The binder covers a mostly helical surface of the bacterial damage-inducible protein DinB, where hydrophobic and charged side chains mingle beside a loop near the chain's end. The binder is a helical minibinder of 72 residues. All structures and outcomes here are computed, so every effect on binding is a prediction.

Target sequence: MREIIIRNMKDRFNVLNELAKSLTQEQFCSKLDVPKSKSVEEHLWCIIGARESYFRALLAGQWQGFHCSLADDSDQSNYERALQETQARFDRVLCDVHWSESTEKLLASLYEHEVMHEGQMIRLVYGLGLEMPQSSQWA

Starting binder: GAEELIEAVLEEFADDPAFRKHLLRRYEAYLAIAESYRKSPDLSSEEAEERIERLEEAFIDFIEAEAERKRN

Every replacement is made in the binder and judged against the current lead, initially the starting design.

Trial 1 makes R to M at position 25, E to I at 28 and A to L at 65. R25 and E28 form salt bridges with target D11 and R7, respectively, while A65 rests against target I122 and Y126. Would ordering this variant give you a better binder?

Result: No, a far worse one is predicted, with no reliable placement on the target. Lost charge pairs or added bulk could be responsible.

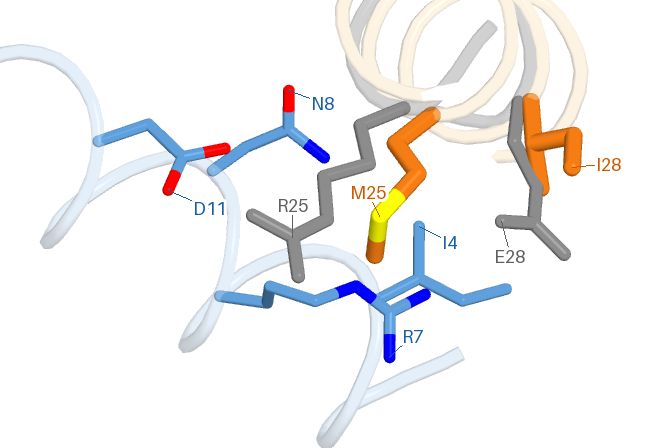
Replacements at 25 and 28, overlaid on the earlier pose near target R7 and D11, with old side chains gray, new ones orange and target residues blue. Throughout, dashed lines are the polar contacts of just the one model drawn; the description keeps to bonds found in a majority of the models.

Trial 2 makes S to M at position 36, in the second helix, where serine has no lasting target contact. Tighter or looser binding?

Result: Tighter, by prediction, and this becomes the current lead. M36 reaches target M1 and A108, probably covering hydrophobic surface that serine is too short to use.

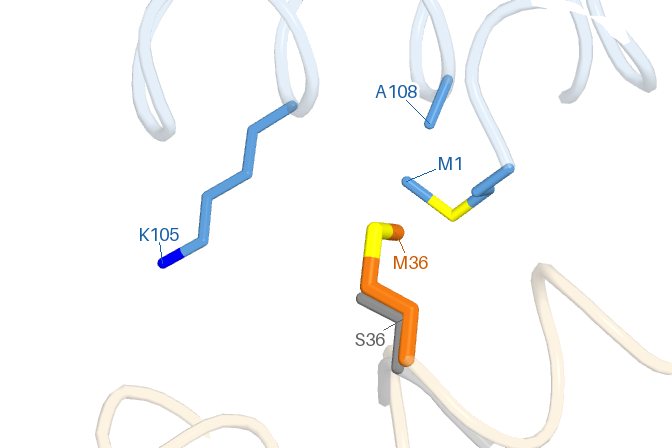
S to M at position 36, with target M1, K105 and A108.

Trial 3 makes A to Y at position 29, where alanine nestles against target N8 and Y111. How does binding change?

Result: Predicted binding erodes severely, and no dependable pose emerges. The ring probably cannot fit where the helices meet.

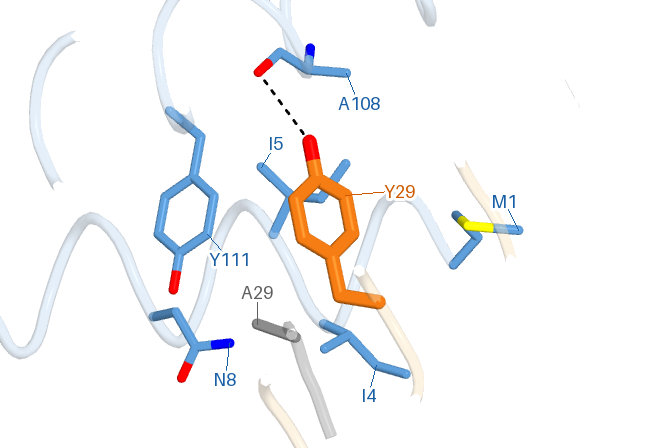
A to Y at position 29, with target I4, I5, N8 and Y111.

Trial 4 makes A to L at position 29, again beside target N8 and Y111. Is it true that this would impair recognition?

Result: True, predicted recognition suffers greatly, and the binder's placement is uncertain. Even leucine seems too large.

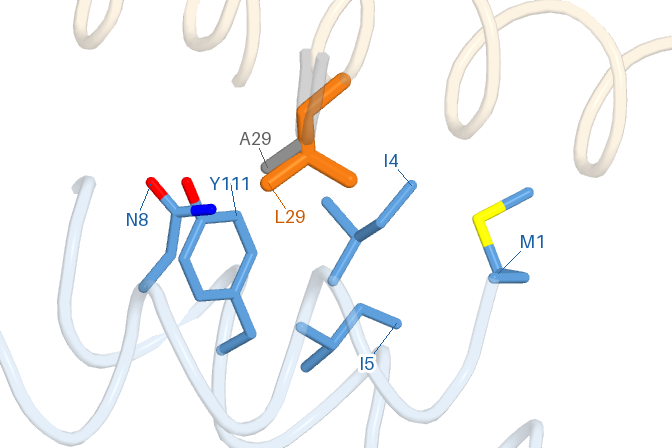
A to L at position 29, with target I4, I5, N8 and Y111.

Trial 5 makes I to R at position 33, A to G at 58 and R to L at 69. I33 touches target I5 and Y111, A58 touches target M116, and R69 lies along the target's M132 to Q134 loop. How should this rank against the current lead?

Result: Far below in predicted binding, without a trustworthy pose. A charge in the hydrophobic site at 33 is one suspect, but no replacement is isolated.

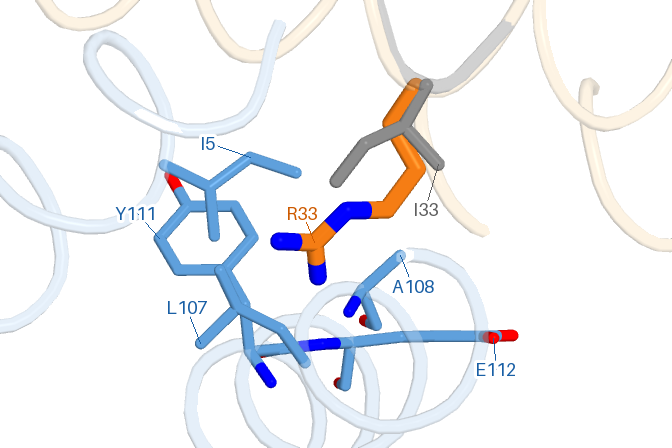
I to R at position 33, overlaid on the earlier pose near target I5, A108 and Y111.

Trial 6 makes R to H at position 26. Arginine hydrogen-bonds to target Y111 and pairs with target E118, but lies near the positive target R12. Would ordering this give you a better binder?

Result: No, an equivalent one is predicted, so the current lead stays. The pose shifts, and H26 keeps the Y111 bond. Relief from repulsion may offset the lost salt bridge.

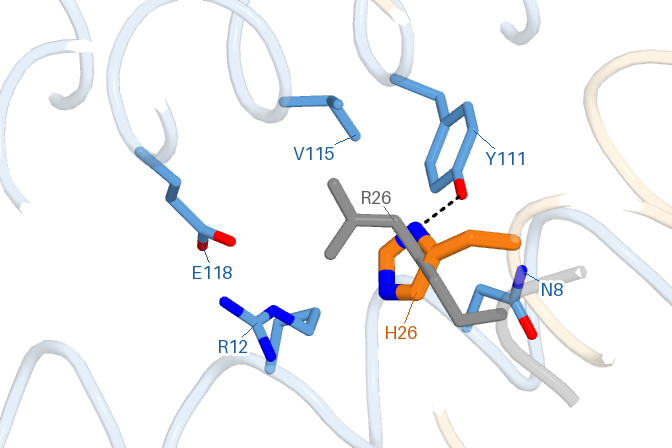
R to H at position 26, with target R12, Y111 and E118.

Trial 7 makes A to H at position 58, in the third helix, where alanine meets target M116. Tighter or looser?

Result: Much looser, as modelled. H58 still touches M116, but binder H22 loses target W138, suggesting that the extra bulk disturbs the fit farther away.

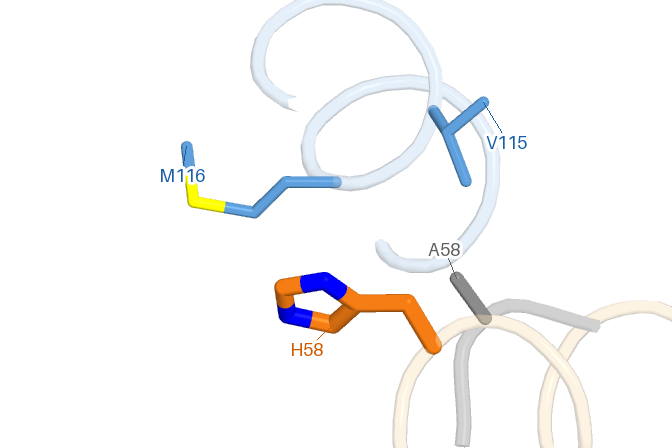
A to H at position 58, with target V115 and M116.

Trial 8 makes A to G at position 65, removing the methyl group that touches target I122 and Y126. What happens to binding?

Result: Predicted binding gets a boost, making this the current lead. G65 forms a backbone hydrogen bond with Y126, and binder D61 gains contact with target G119. Glycine usually destabilizes helices, but here it may allow a closer approach.

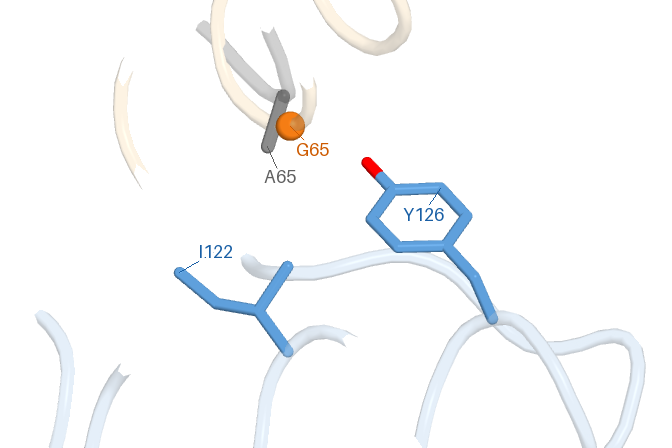
A to G at position 65, with target I122 and Y126.

Trial 9 makes A to L at position 29 in this new background, where alanine still touches target N8 and Y111. Is it true that recognition would suffer?

Result: True, it is predicted to be badly impaired. L29 also reaches target I4 and I5, but binder R25 loses its backbone hydrogen bond with N8. The extra contacts probably reflect crowding.

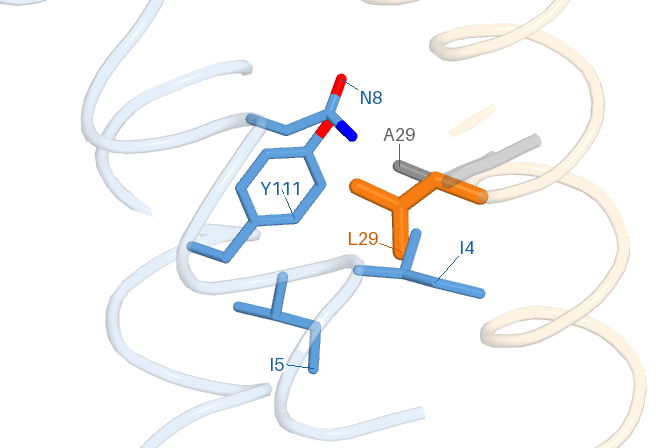
A to L at position 29, with target I4, I5, N8 and Y111.

Trial 10 makes R to S at position 69, where arginine now leans on target Q134. Where should this rank?

Result: Level with the current lead in predicted binding, and it is not kept. S69 makes a backbone hydrogen bond with Q134, so the long side chain appears dispensable here.

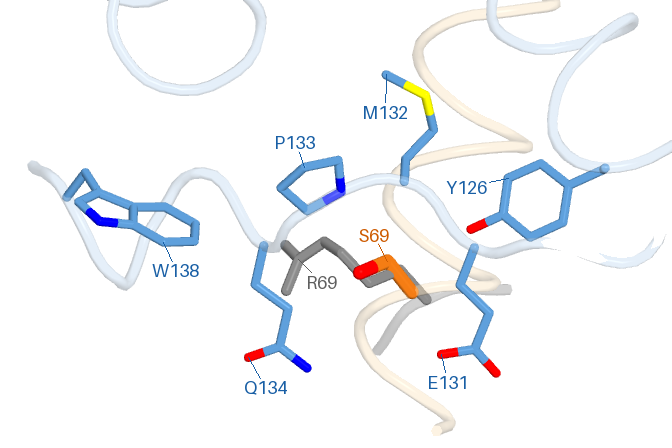
R to S at position 69, with target M132, P133 and Q134.

Trial 11 makes E to M at position 57, where glutamate only grazes target R123. Would ordering it give you a better binder?

Result: No, an equivalent one is expected, and the current lead stands. M57 finds no persistent partner, which suggests a peripheral position.

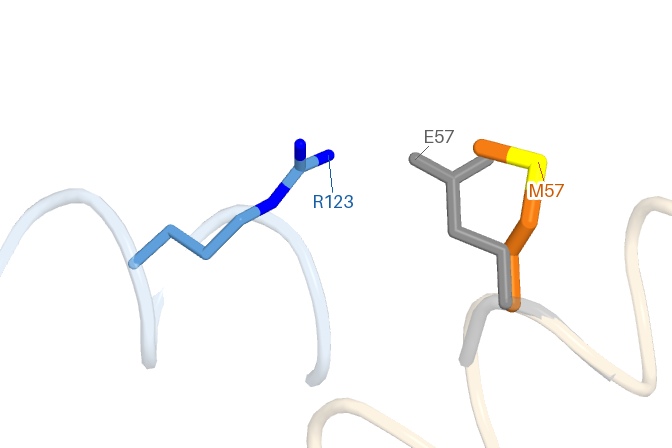
E to M at position 57, with target R123.

Trial 12 makes D to L at position 61. Aspartate touches target G119 and forms a salt bridge with target R123. Tighter or looser?

Result: Far looser, by prediction. L61 merely brushes target M116, G119, Q120 and R123, apparently giving up the charge pair for little packing.

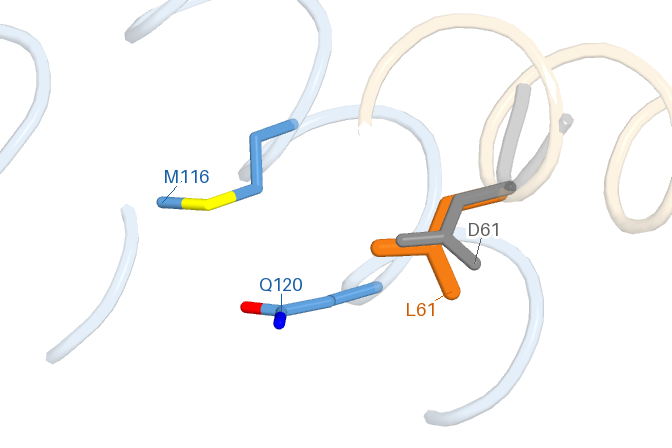
D to L at position 61, with the old binder overlaid on the new pose near target M116 and Q120.

Trial 13 makes G to S at position 65, where glycine has its backbone hydrogen bond with target Y126. How does binding respond?

Result: Predicted binding erodes. S65 touches target I122 and hydrogen-bonds to Y126, but binder R54 and L55 lose target E112. Even a small side chain may displace the helix.

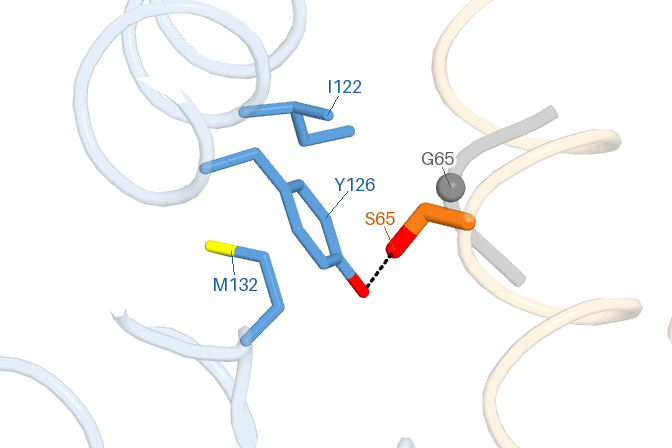
G to S at position 65, with target I122, Y126 and M132.

Trial 14 makes R to H at position 26, F to H at 62 and E to V at 68. R26 bonds to target Y111 and E118 near R12, F62 skims target E118 and I122, and E68 touches target Y126. Is it true that these would impair recognition?

Result: Not true; predicted recognition improves greatly, and all three enter the current lead. H26 lies against target N8, R12 and Y111, keeping the Y111 bond. H62 meets target V115, and V68 meets target R123 and Y126. Less repulsion and better hydrophobic packing may contribute, but this trial cannot divide the credit.

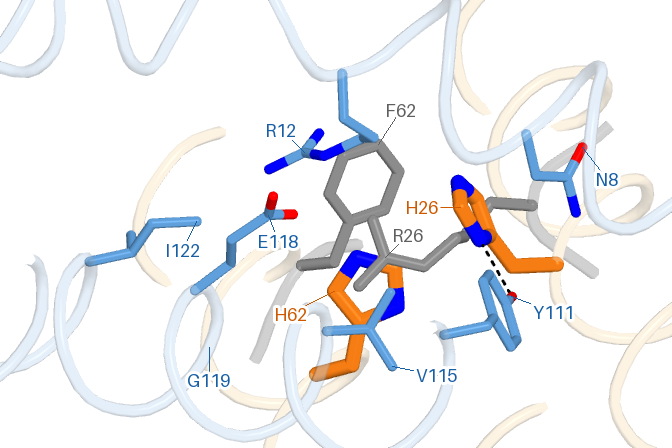
Histidine replacements at 26 and 62, with target N8, R12, Y111 and V115.

Trial 15 makes H to S at position 22, A to N at 29 and D to N at 42. H22 hydrogen-bonds to target R12 and W138, A29 touches target Y111, and D42 pairs with target K105 near E101. How should this rank?

Result: Far below the current lead in predicted binding. S22 loses both hydrogen bonds, N42 trades the salt bridge for a bond to E101, and N29 reaches target I4 and I5 while bonding to Y111. Crowding at 29 would fit earlier trials, though any of the three could matter.

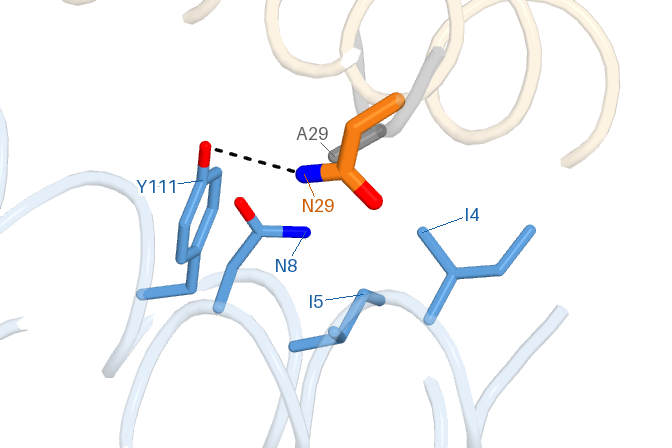
A to N at position 29, with target I4, I5, N8 and Y111.

Trial 16 makes H to F at position 62, where histidine touches target V115. Would ordering this reversal give you a better binder?

Result: No, an equivalent one is predicted, so H62 stays. F62 touches target R12 and V115. The gain in trial 14 therefore probably comes from position 68, position 26 in its new setting, or both.

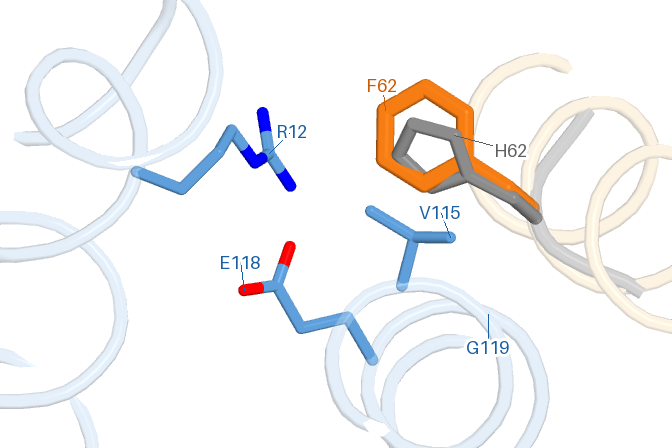
H to F at position 62, with target R12 and V115.

Trial 17 makes H to Q at position 26, P to N at 41 and N to L at 72. H26 sits against target N8, R12 and Y111, while the loop residues P41 and N72 touch target E101 and Y126, respectively. Tighter or looser?

Result: Much looser, as computed. Q26 hydrogen-bonds to N8, R12 and Y111, N41 makes a backbone bond with E101, and L72 still touches Y126. These contacts do not explain the drop, though losing the histidine's packing or proline's rigidity might.

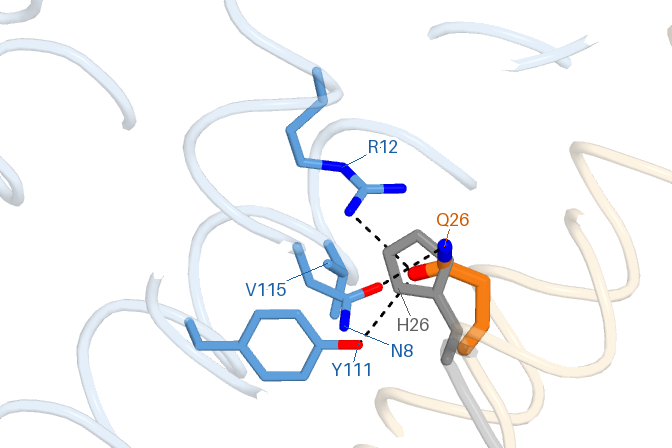
H to Q at position 26, with target N8, R12 and Y111.

Trial 18 makes A to K at position 18, where alanine hardly reaches target W138. What does this do to binding?

Result: It leaves predicted binding as is, and is not carried forward. K18 lies against W138, but this contact seems to add little.

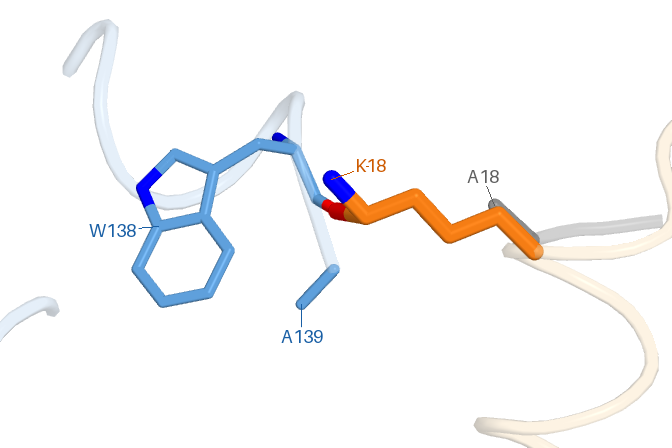
A to K at position 18, with target W138 and A139.

Trial 19 makes G to A at position 65, where glycine now only skirts target G119, I122 and R123. Is it true that recognition would suffer?

Result: True, predicted recognition is severely impaired. A65 presses on those same residues, while binder H26 loses target N8 and binder I33 loses target M1. The methyl group probably acts as a wedge.

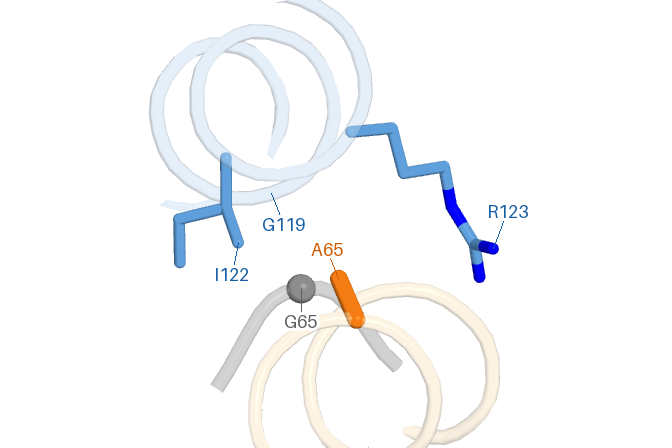
G to A at position 65, with target G119, I122 and R123.

The best design comes from trial 14 and carries H26, M36, H62, G65 and V68. It is predicted to bind far better than the start, with a confidently modelled interface.

Final binder: GAEELIEAVLEEFADDPAFRKHLLRHYEAYLAIAEMYRKSPDLSSEEAEERIERLEEAFIDHIEGEAVRKRN

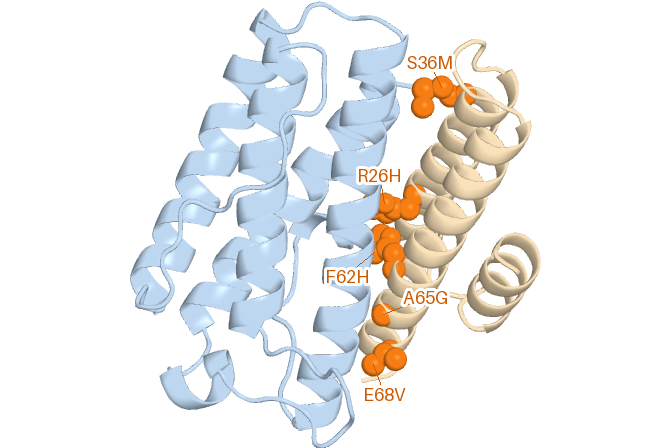
The final complex, with the target pale blue, the binder pale orange and changed side chains as orange spheres.

The predictions favor two closely fitting helices, with binder A29 against target Y111, A58 against target M116, and glycine at 65 near target I122. Avoid larger side chains at these positions, even when they add contacts.

Around those tight spots, the models favor hydrophobic side chains: binder I33 on target I5 and Y111, M36 on target M1, and possibly V68 on target Y126. Keep the acidic binder D61 for target R123, and avoid trading that pair for leucine. The best design also bonds binder H22 to target W138, H26 to Y111, R25 to D11, E28 to R7 and D42 to K105, though the individual worth of these bonds is unresolved. Binder positions 18, 57, 62 and 69 appear tolerant of the replacements tried.